A binder at this site has to satisfy exposed nonpolar groups and charges of both signs at once. The target, a bacterial DSBA-like thioredoxin domain-containing protein, offers tyrosine, leucine and valine side chains among acids and arginines, which are costly to bury without a partner.

Target sequence: MLRVVVYGDFNCPYSCLASSRVDVLLNAGSAQVEWRAVEHDLTIPATGQAVSGDLEVTLDREITEIRSLLRPGERFPIRRPPLRPNTRSAILAFAAAAPEHSDELRRALFAALWFDGRDTGARTVLDELGAPVTDHDPAGVAGAWRDAWLGLERVLVPMLVLPDGYVSRGLGALARLADLADLAPPSRDPA

Starting nanobody, numbered sequentially along the chain: QVQLQESGGGLVQAGGSLRLSCKASGIISDFWFITWYRQAPGKERELVALINIFGDTYTVDSVKGRFTISRDNVQNTVYLEMNNLKPEDTAVYYCNAARYYRDDDYWGQGTQVTVSS

All structures, and all verdicts on whether a change strengthens, weakens or maintains binding, come from computation rather than measurement. Each design makes one change to the template, the best nanobody so far, and is compared with it.

## Tyr101 to Val

With Val replacing Tyr101 in CDR3, the modelled interface improves. Val keeps the packing against target Tyr14 and Leu171 and the backbone hydrogen bond to Leu171, so the ring appears dispensable. Hydrogen bonds from binder Trp32 and Tyr100 disappear, however, and the contacts do not explain the gain. This design becomes the template.

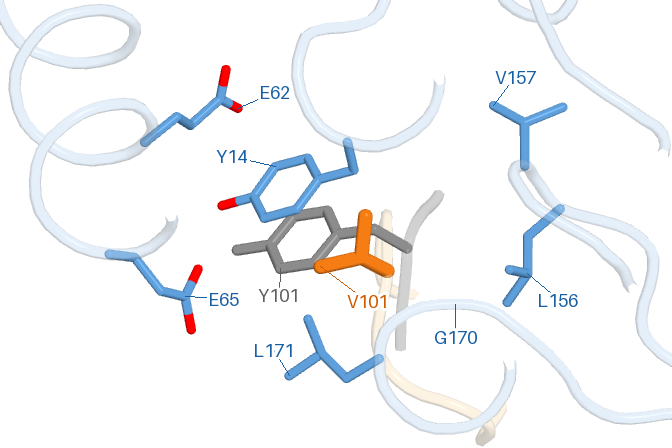
Tyr101 to Val near target Tyr14 and Leu171, with the old side chain gray, the new one orange and target residues blue. Dashes in these pictures mark polar contacts in a single prediction; only those that persist from model to model count as bonds in the text.

## Phe33 to Ile

Changing Phe33 to Ile in CDR1 sends computed binding sharply down. Phe lies against target His40 and Asp41, whereas the Ile design cannot be placed reliably. A flat ring may fit here in a way that a branched chain cannot.

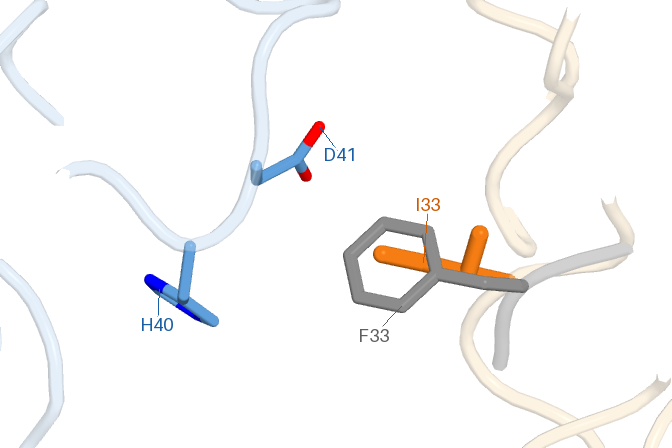
Phe33 to Ile beside target His40 and Asp41.

## Asp103 to Trp

The predicted effect of Asp103 to Trp, in CDR3, is strongly negative. Asp forms a salt bridge with target Arg154 and touches Arg169. No dependable complex emerges with Trp, whose large, uncharged ring may suit this basic patch poorly.

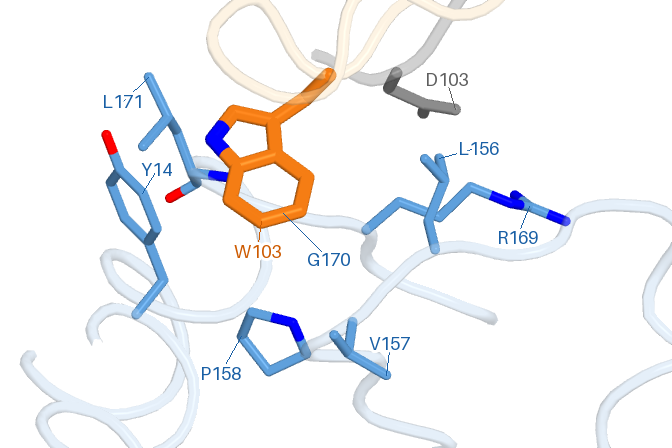
Asp103 to Trp near target Leu156 and Arg169.

## Tyr58 to Lys

When Tyr58 in CDR2 becomes Lys, the modelled interface deteriorates badly. Tyr covers target Leu42 and Thr43, and with Lys the binding mode is uncertain. A flexible, charged chain is probably a poor cover for their nonpolar surfaces.

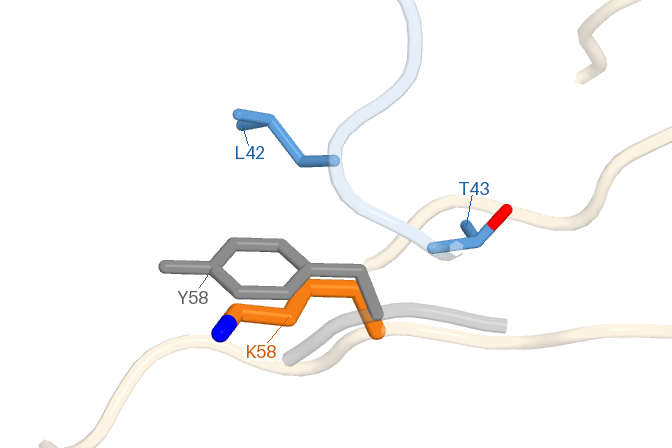
Tyr58 to Lys beside target Leu42 and Thr43.

## Arg102 to Leu

Computed binding goes down with Arg102 to Leu in CDR3. Either side chain contacts target Leu171, but only Arg pairs with Glu65. Losing that salt bridge is the likely cost, even though binder Asp105 gains one with target Arg154.

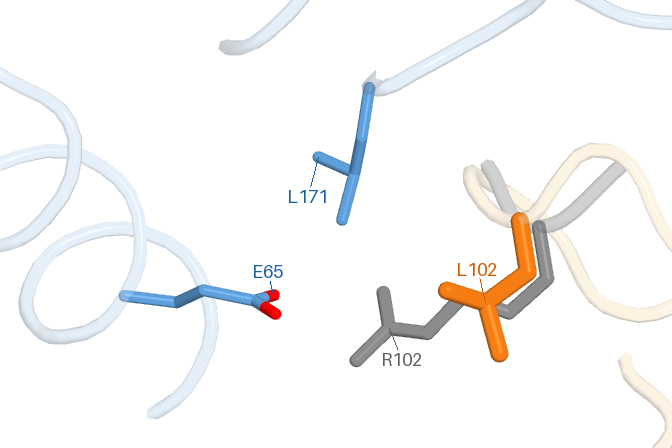
Arg102 to Leu near target Glu65 and Leu171.

## Asn52 to Gly

Asn52 to Gly, in CDR2, has a negative predicted effect. The Asn amide hydrogen-bonds to target Asp41 and Thr43, while Gly only grazes Thr43. Removing the side chain presumably leaves these polar groups less well satisfied.

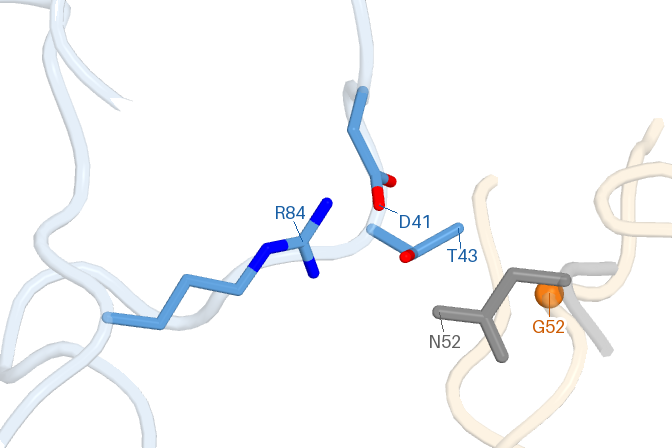
Asn52 to Gly near target Asp41 and Thr43.

## Tyr58 to Arg

Putting Arg in place of Tyr58 lowers computed binding steeply. As with Lys, no credible arrangement replaces the ring's contact with target Leu42 and Thr43. The two results cannot distinguish the loss of the ring from the arrival of positive charge.

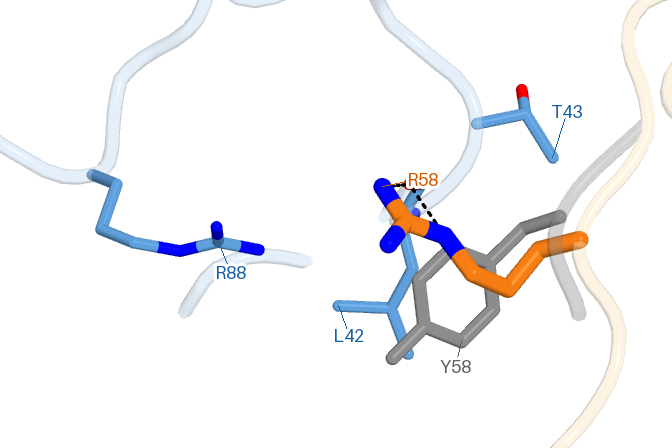
Tyr58 to Arg near target Leu42, Thr43 and Arg88.

## Arg99 to Tyr

Arg99 to Tyr, in CDR3, improves the modelled interface. Arg only brushes target Leu156, but Tyr hydrogen-bonds to Glu62. Binder Trp32 also recovers its hydrogen bond to target Asp41, and binder Tyr100 its bonds to Glu62 and the Val157 backbone, although binder Leu50 leaves target Leu42. The benefit may lie in both the new bond and better-seated neighbors. Tyr99 joins the template.

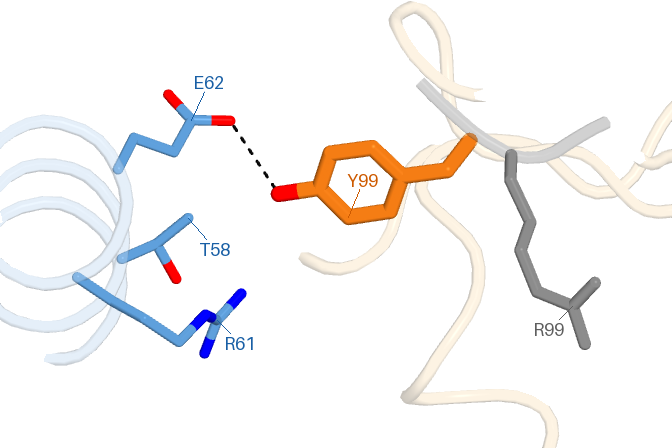
Arg99 to Tyr near target Thr58, Arg61 and Glu62.

## Trp32 to Tyr

Computed binding goes up when Trp32 in CDR1 becomes Tyr. Trp hydrogen-bonds to target Asp41 and rests against Thr58 and Arg84. Tyr gives up that packing, settles against Asp41 and hydrogen-bonds to both Asp41 and Arg84, plausibly because a hydroxyl can donate and accept. Meanwhile, the backbone hydrogen bond to target Arg154 passes from binder Asp103 to Arg102, and Asp103 loses its salt bridge. The change is carried forward.

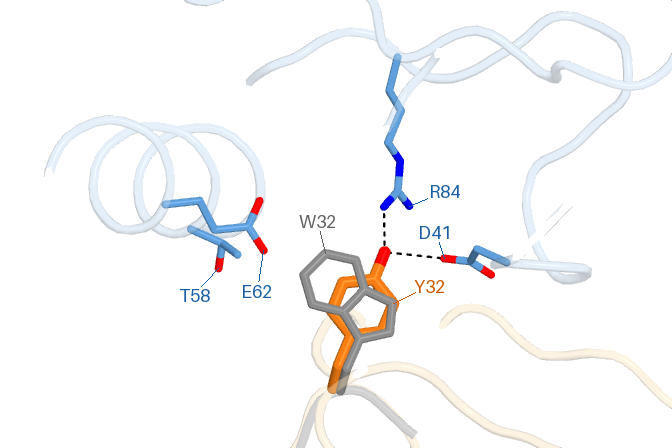
Trp32 to Tyr near target Asp41, Thr58 and Arg84.

## Asp105 to Gly

For Asp105 to Gly in CDR3, the predicted effect is heavily negative. Asp lies against target Arg154 and provides the template's salt bridge to it, while the Gly design has no trustworthy placement. Lost charge pairing is a likely cause, though Gly may also loosen the loop.

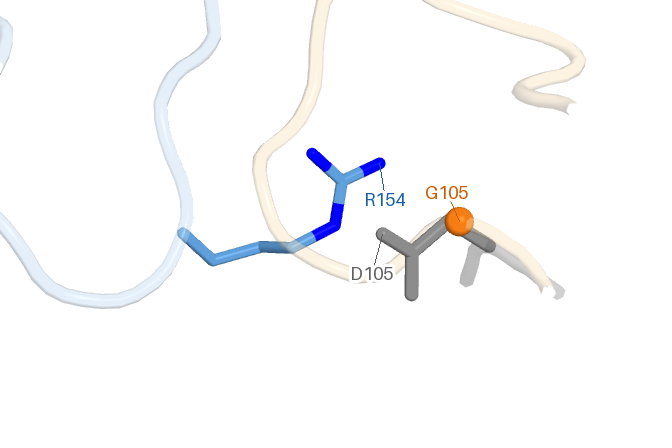
Asp105 to Gly beside target Arg154, with the variant laid onto the earlier design's pose.

## Asp56 to Glu

Lengthening Asp56 to Glu in CDR2 leaves computed binding about level. The hydrogen bond to target Gln49 and salt bridge to Arg84 survive, while packing shifts from Thr43 to Gln49. Binder Asp103 also regains its bonds to target Arg154. Either acid seems to serve, and the template keeps Asp.

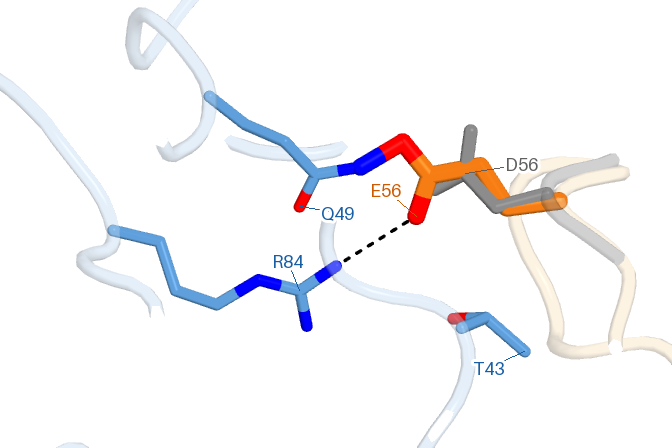
Asp56 to Glu near target Thr43, Gln49 and Arg84.

## Asp103 to Glu

Asp103 to Glu is roughly neutral in its predicted effect. In this template Asp touches target Leu156 and Arg169; Glu keeps the Arg169 contact and forms a salt bridge with Arg154. That gain may be offset as binder Tyr32 releases target Asp41 and binder Tyr99 releases Glu62. The change is not kept.

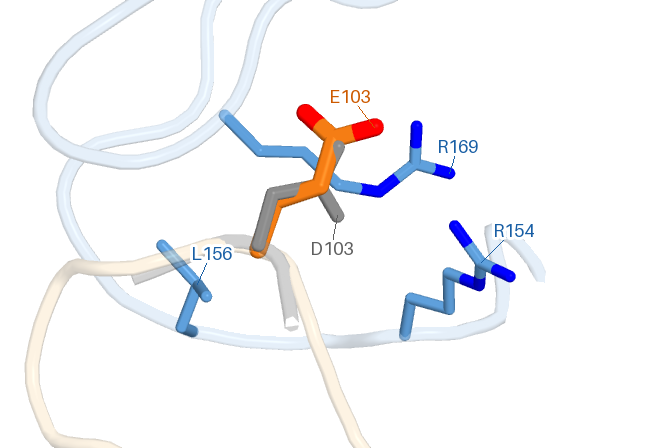
Asp103 to Glu near target Arg154, Leu156 and Arg169.

## Tyr100 to Ser

The modelled interface holds about steady with Tyr100 to Ser in CDR3. Tyr nestles against target Cys12, Tyr14, His40, Glu62 and Val157, hydrogen-bonding to Glu62 and the Val157 backbone, whereas Ser makes only glancing contact. Elsewhere, binder Phe33, Leu50 and Asp103 gain contacts while Tyr32 and Tyr99 lose some. These shifts do not clearly explain why removing the ring costs so little. The template retains Tyr.

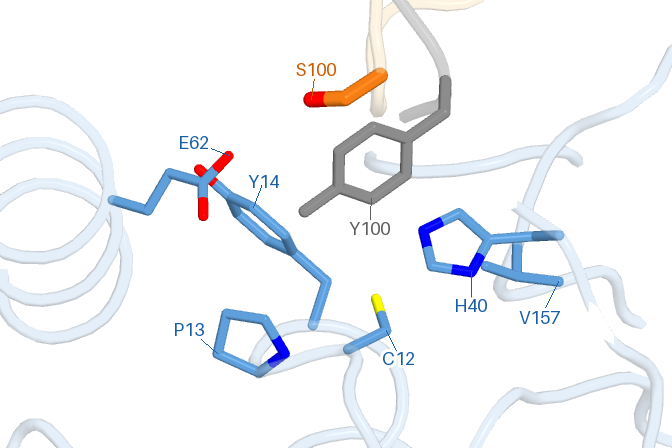
Tyr100 to Ser near target Cys12, Tyr14, His40, Glu62 and Val157.

## Thr57 to Asp

Computed binding hardly moves with Thr57 to Asp in CDR2. Both residues only skim target Thr43, so this position probably contributes little. Binder Asp103 renews its bonds to target Arg154 without evident benefit, and Thr stays.

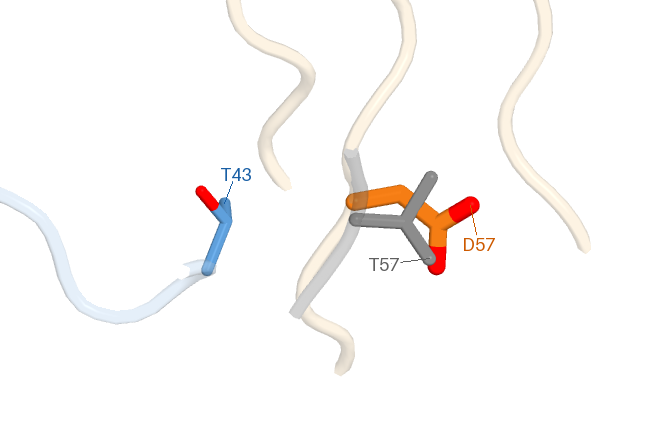
Thr57 to Asp beside target Thr43.

## Val101 to Leu

With Val101 changed to Leu, the modelled interface deteriorates severely. Leu keeps Val's contacts with target Tyr14, Gly170 and Leu171, including the backbone hydrogen bond. Binder Tyr32 and Tyr99 lose their bonds to target Asp41 and Glu62, but that also happens in neutral designs, so the contacts leave the drop unexplained. Since the larger Tyr was workable, shape may matter more than size.

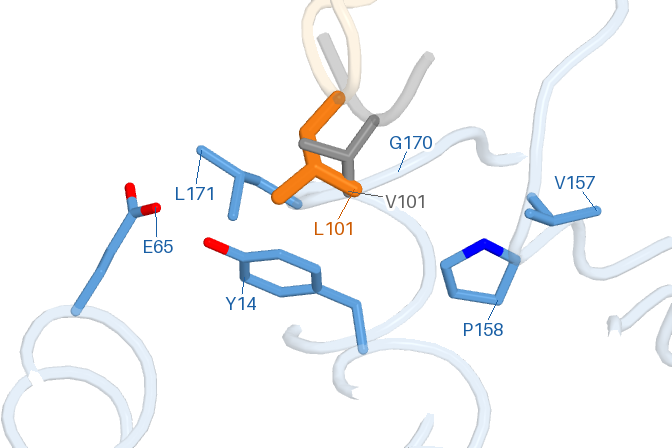
Val101 to Leu near target Tyr14, Gly170 and Leu171.

## Tyr100 to Phe

Removing a hydroxyl, Tyr100 to Phe, brings computed binding down. The ring still meets target Cys12, Tyr14, His40 and Glu62, but the hydrogen bonds to Glu62 and Val157 go. Binder Tyr32 also leaves target Asp41, and binder Phe54 leaves Arg84. Given that Ser is tolerated, the penalty may come from pressing a nonpolar ring against Glu62 without offering it a donor.

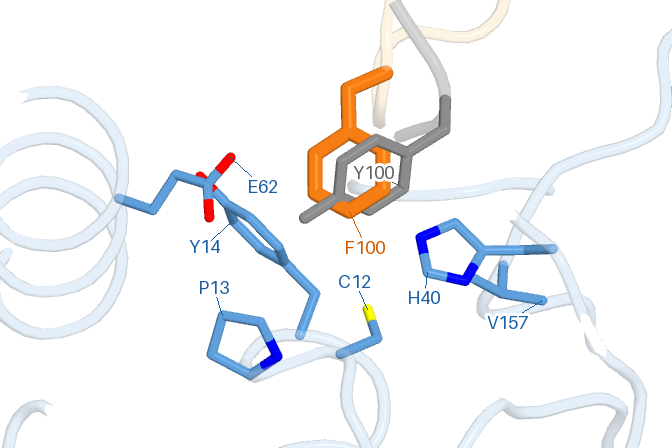
Tyr100 to Phe near target Cys12, Tyr14, His40 and Glu62.

## Tyr100 to Asn

Tyr100 to Asn has little predicted effect. Asn gives up the ring's packing and the backbone bond to target Val157 but still hydrogen-bonds to Glu62, and the shifts elsewhere match those with Ser. Together, these variants suggest that polarity matters more here than bulk. The template is unchanged.

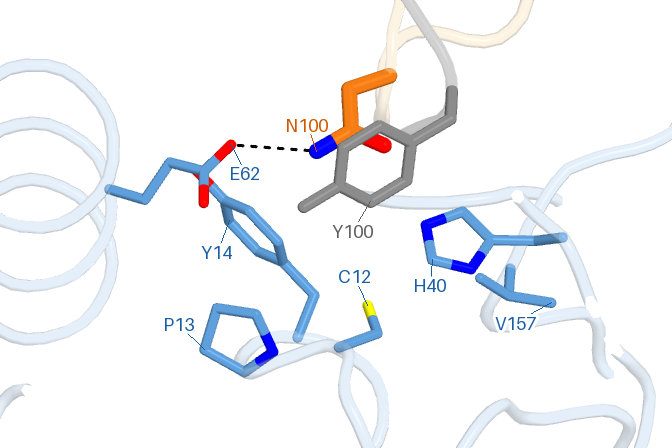
Tyr100 to Asn near target Tyr14, His40, Glu62 and Val157.

## What the target wants

The best design combines Tyr101 to Val, Arg99 to Tyr and Trp32 to Tyr. Its modelled interface is confident, and its predicted binding is far better than that of the starting nanobody.

Final sequence: QVQLQESGGGLVQAGGSLRLSCKASGIISDFYFITWYRQAPGKERELVALINIFGDTYTVDSVKGRFTISRDNVQNTVYLEMNNLKPEDTAVYYCNAAYYVRDDDYWGQGTQVTVSS

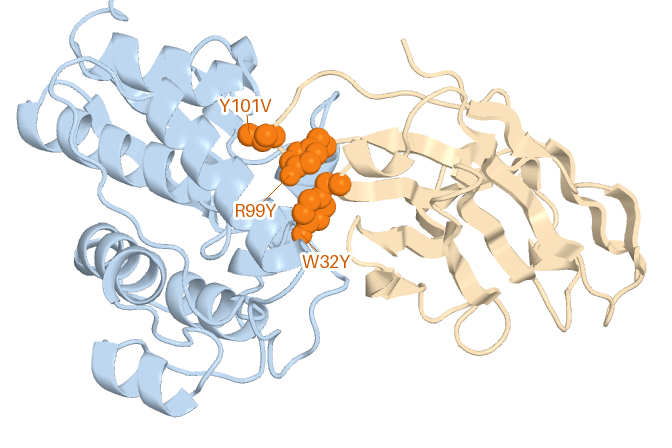
The final complex, with the target pale blue, the binder pale orange and side chains that differ from the start as orange spheres.

In CDR1 and CDR2, the predictions favor aromatic rings at binder positions 33 and 58, against the target loop from His40 to Thr43. They also favor hydrogen-bonding side chains there: binder Tyr32 for target Asp41 and Arg84, and binder Asn52 for Asp41 and Thr43. Either acid suits binder position 56, facing target Gln49 and Arg84. Binder Phe54 covers target Leu55 and Thr58 but is untested.

In CDR3, they favor Tyr99 and a polar group at position 100 near target Glu62, and Val101 against target Tyr14 and Leu171. Complementary charges complete the interface, with binder Arg102 opposite target Glu65 and acids at binder positions 103 and 105 near target Arg154.

The predictions argue against Ile at binder position 33, Lys or Arg at 58, Gly at 52 or 105, Phe at 100, Leu at 101 or 102, and Trp at 103. Even conservative changes deserve a check, because similar contacts can accompany very different computed binding.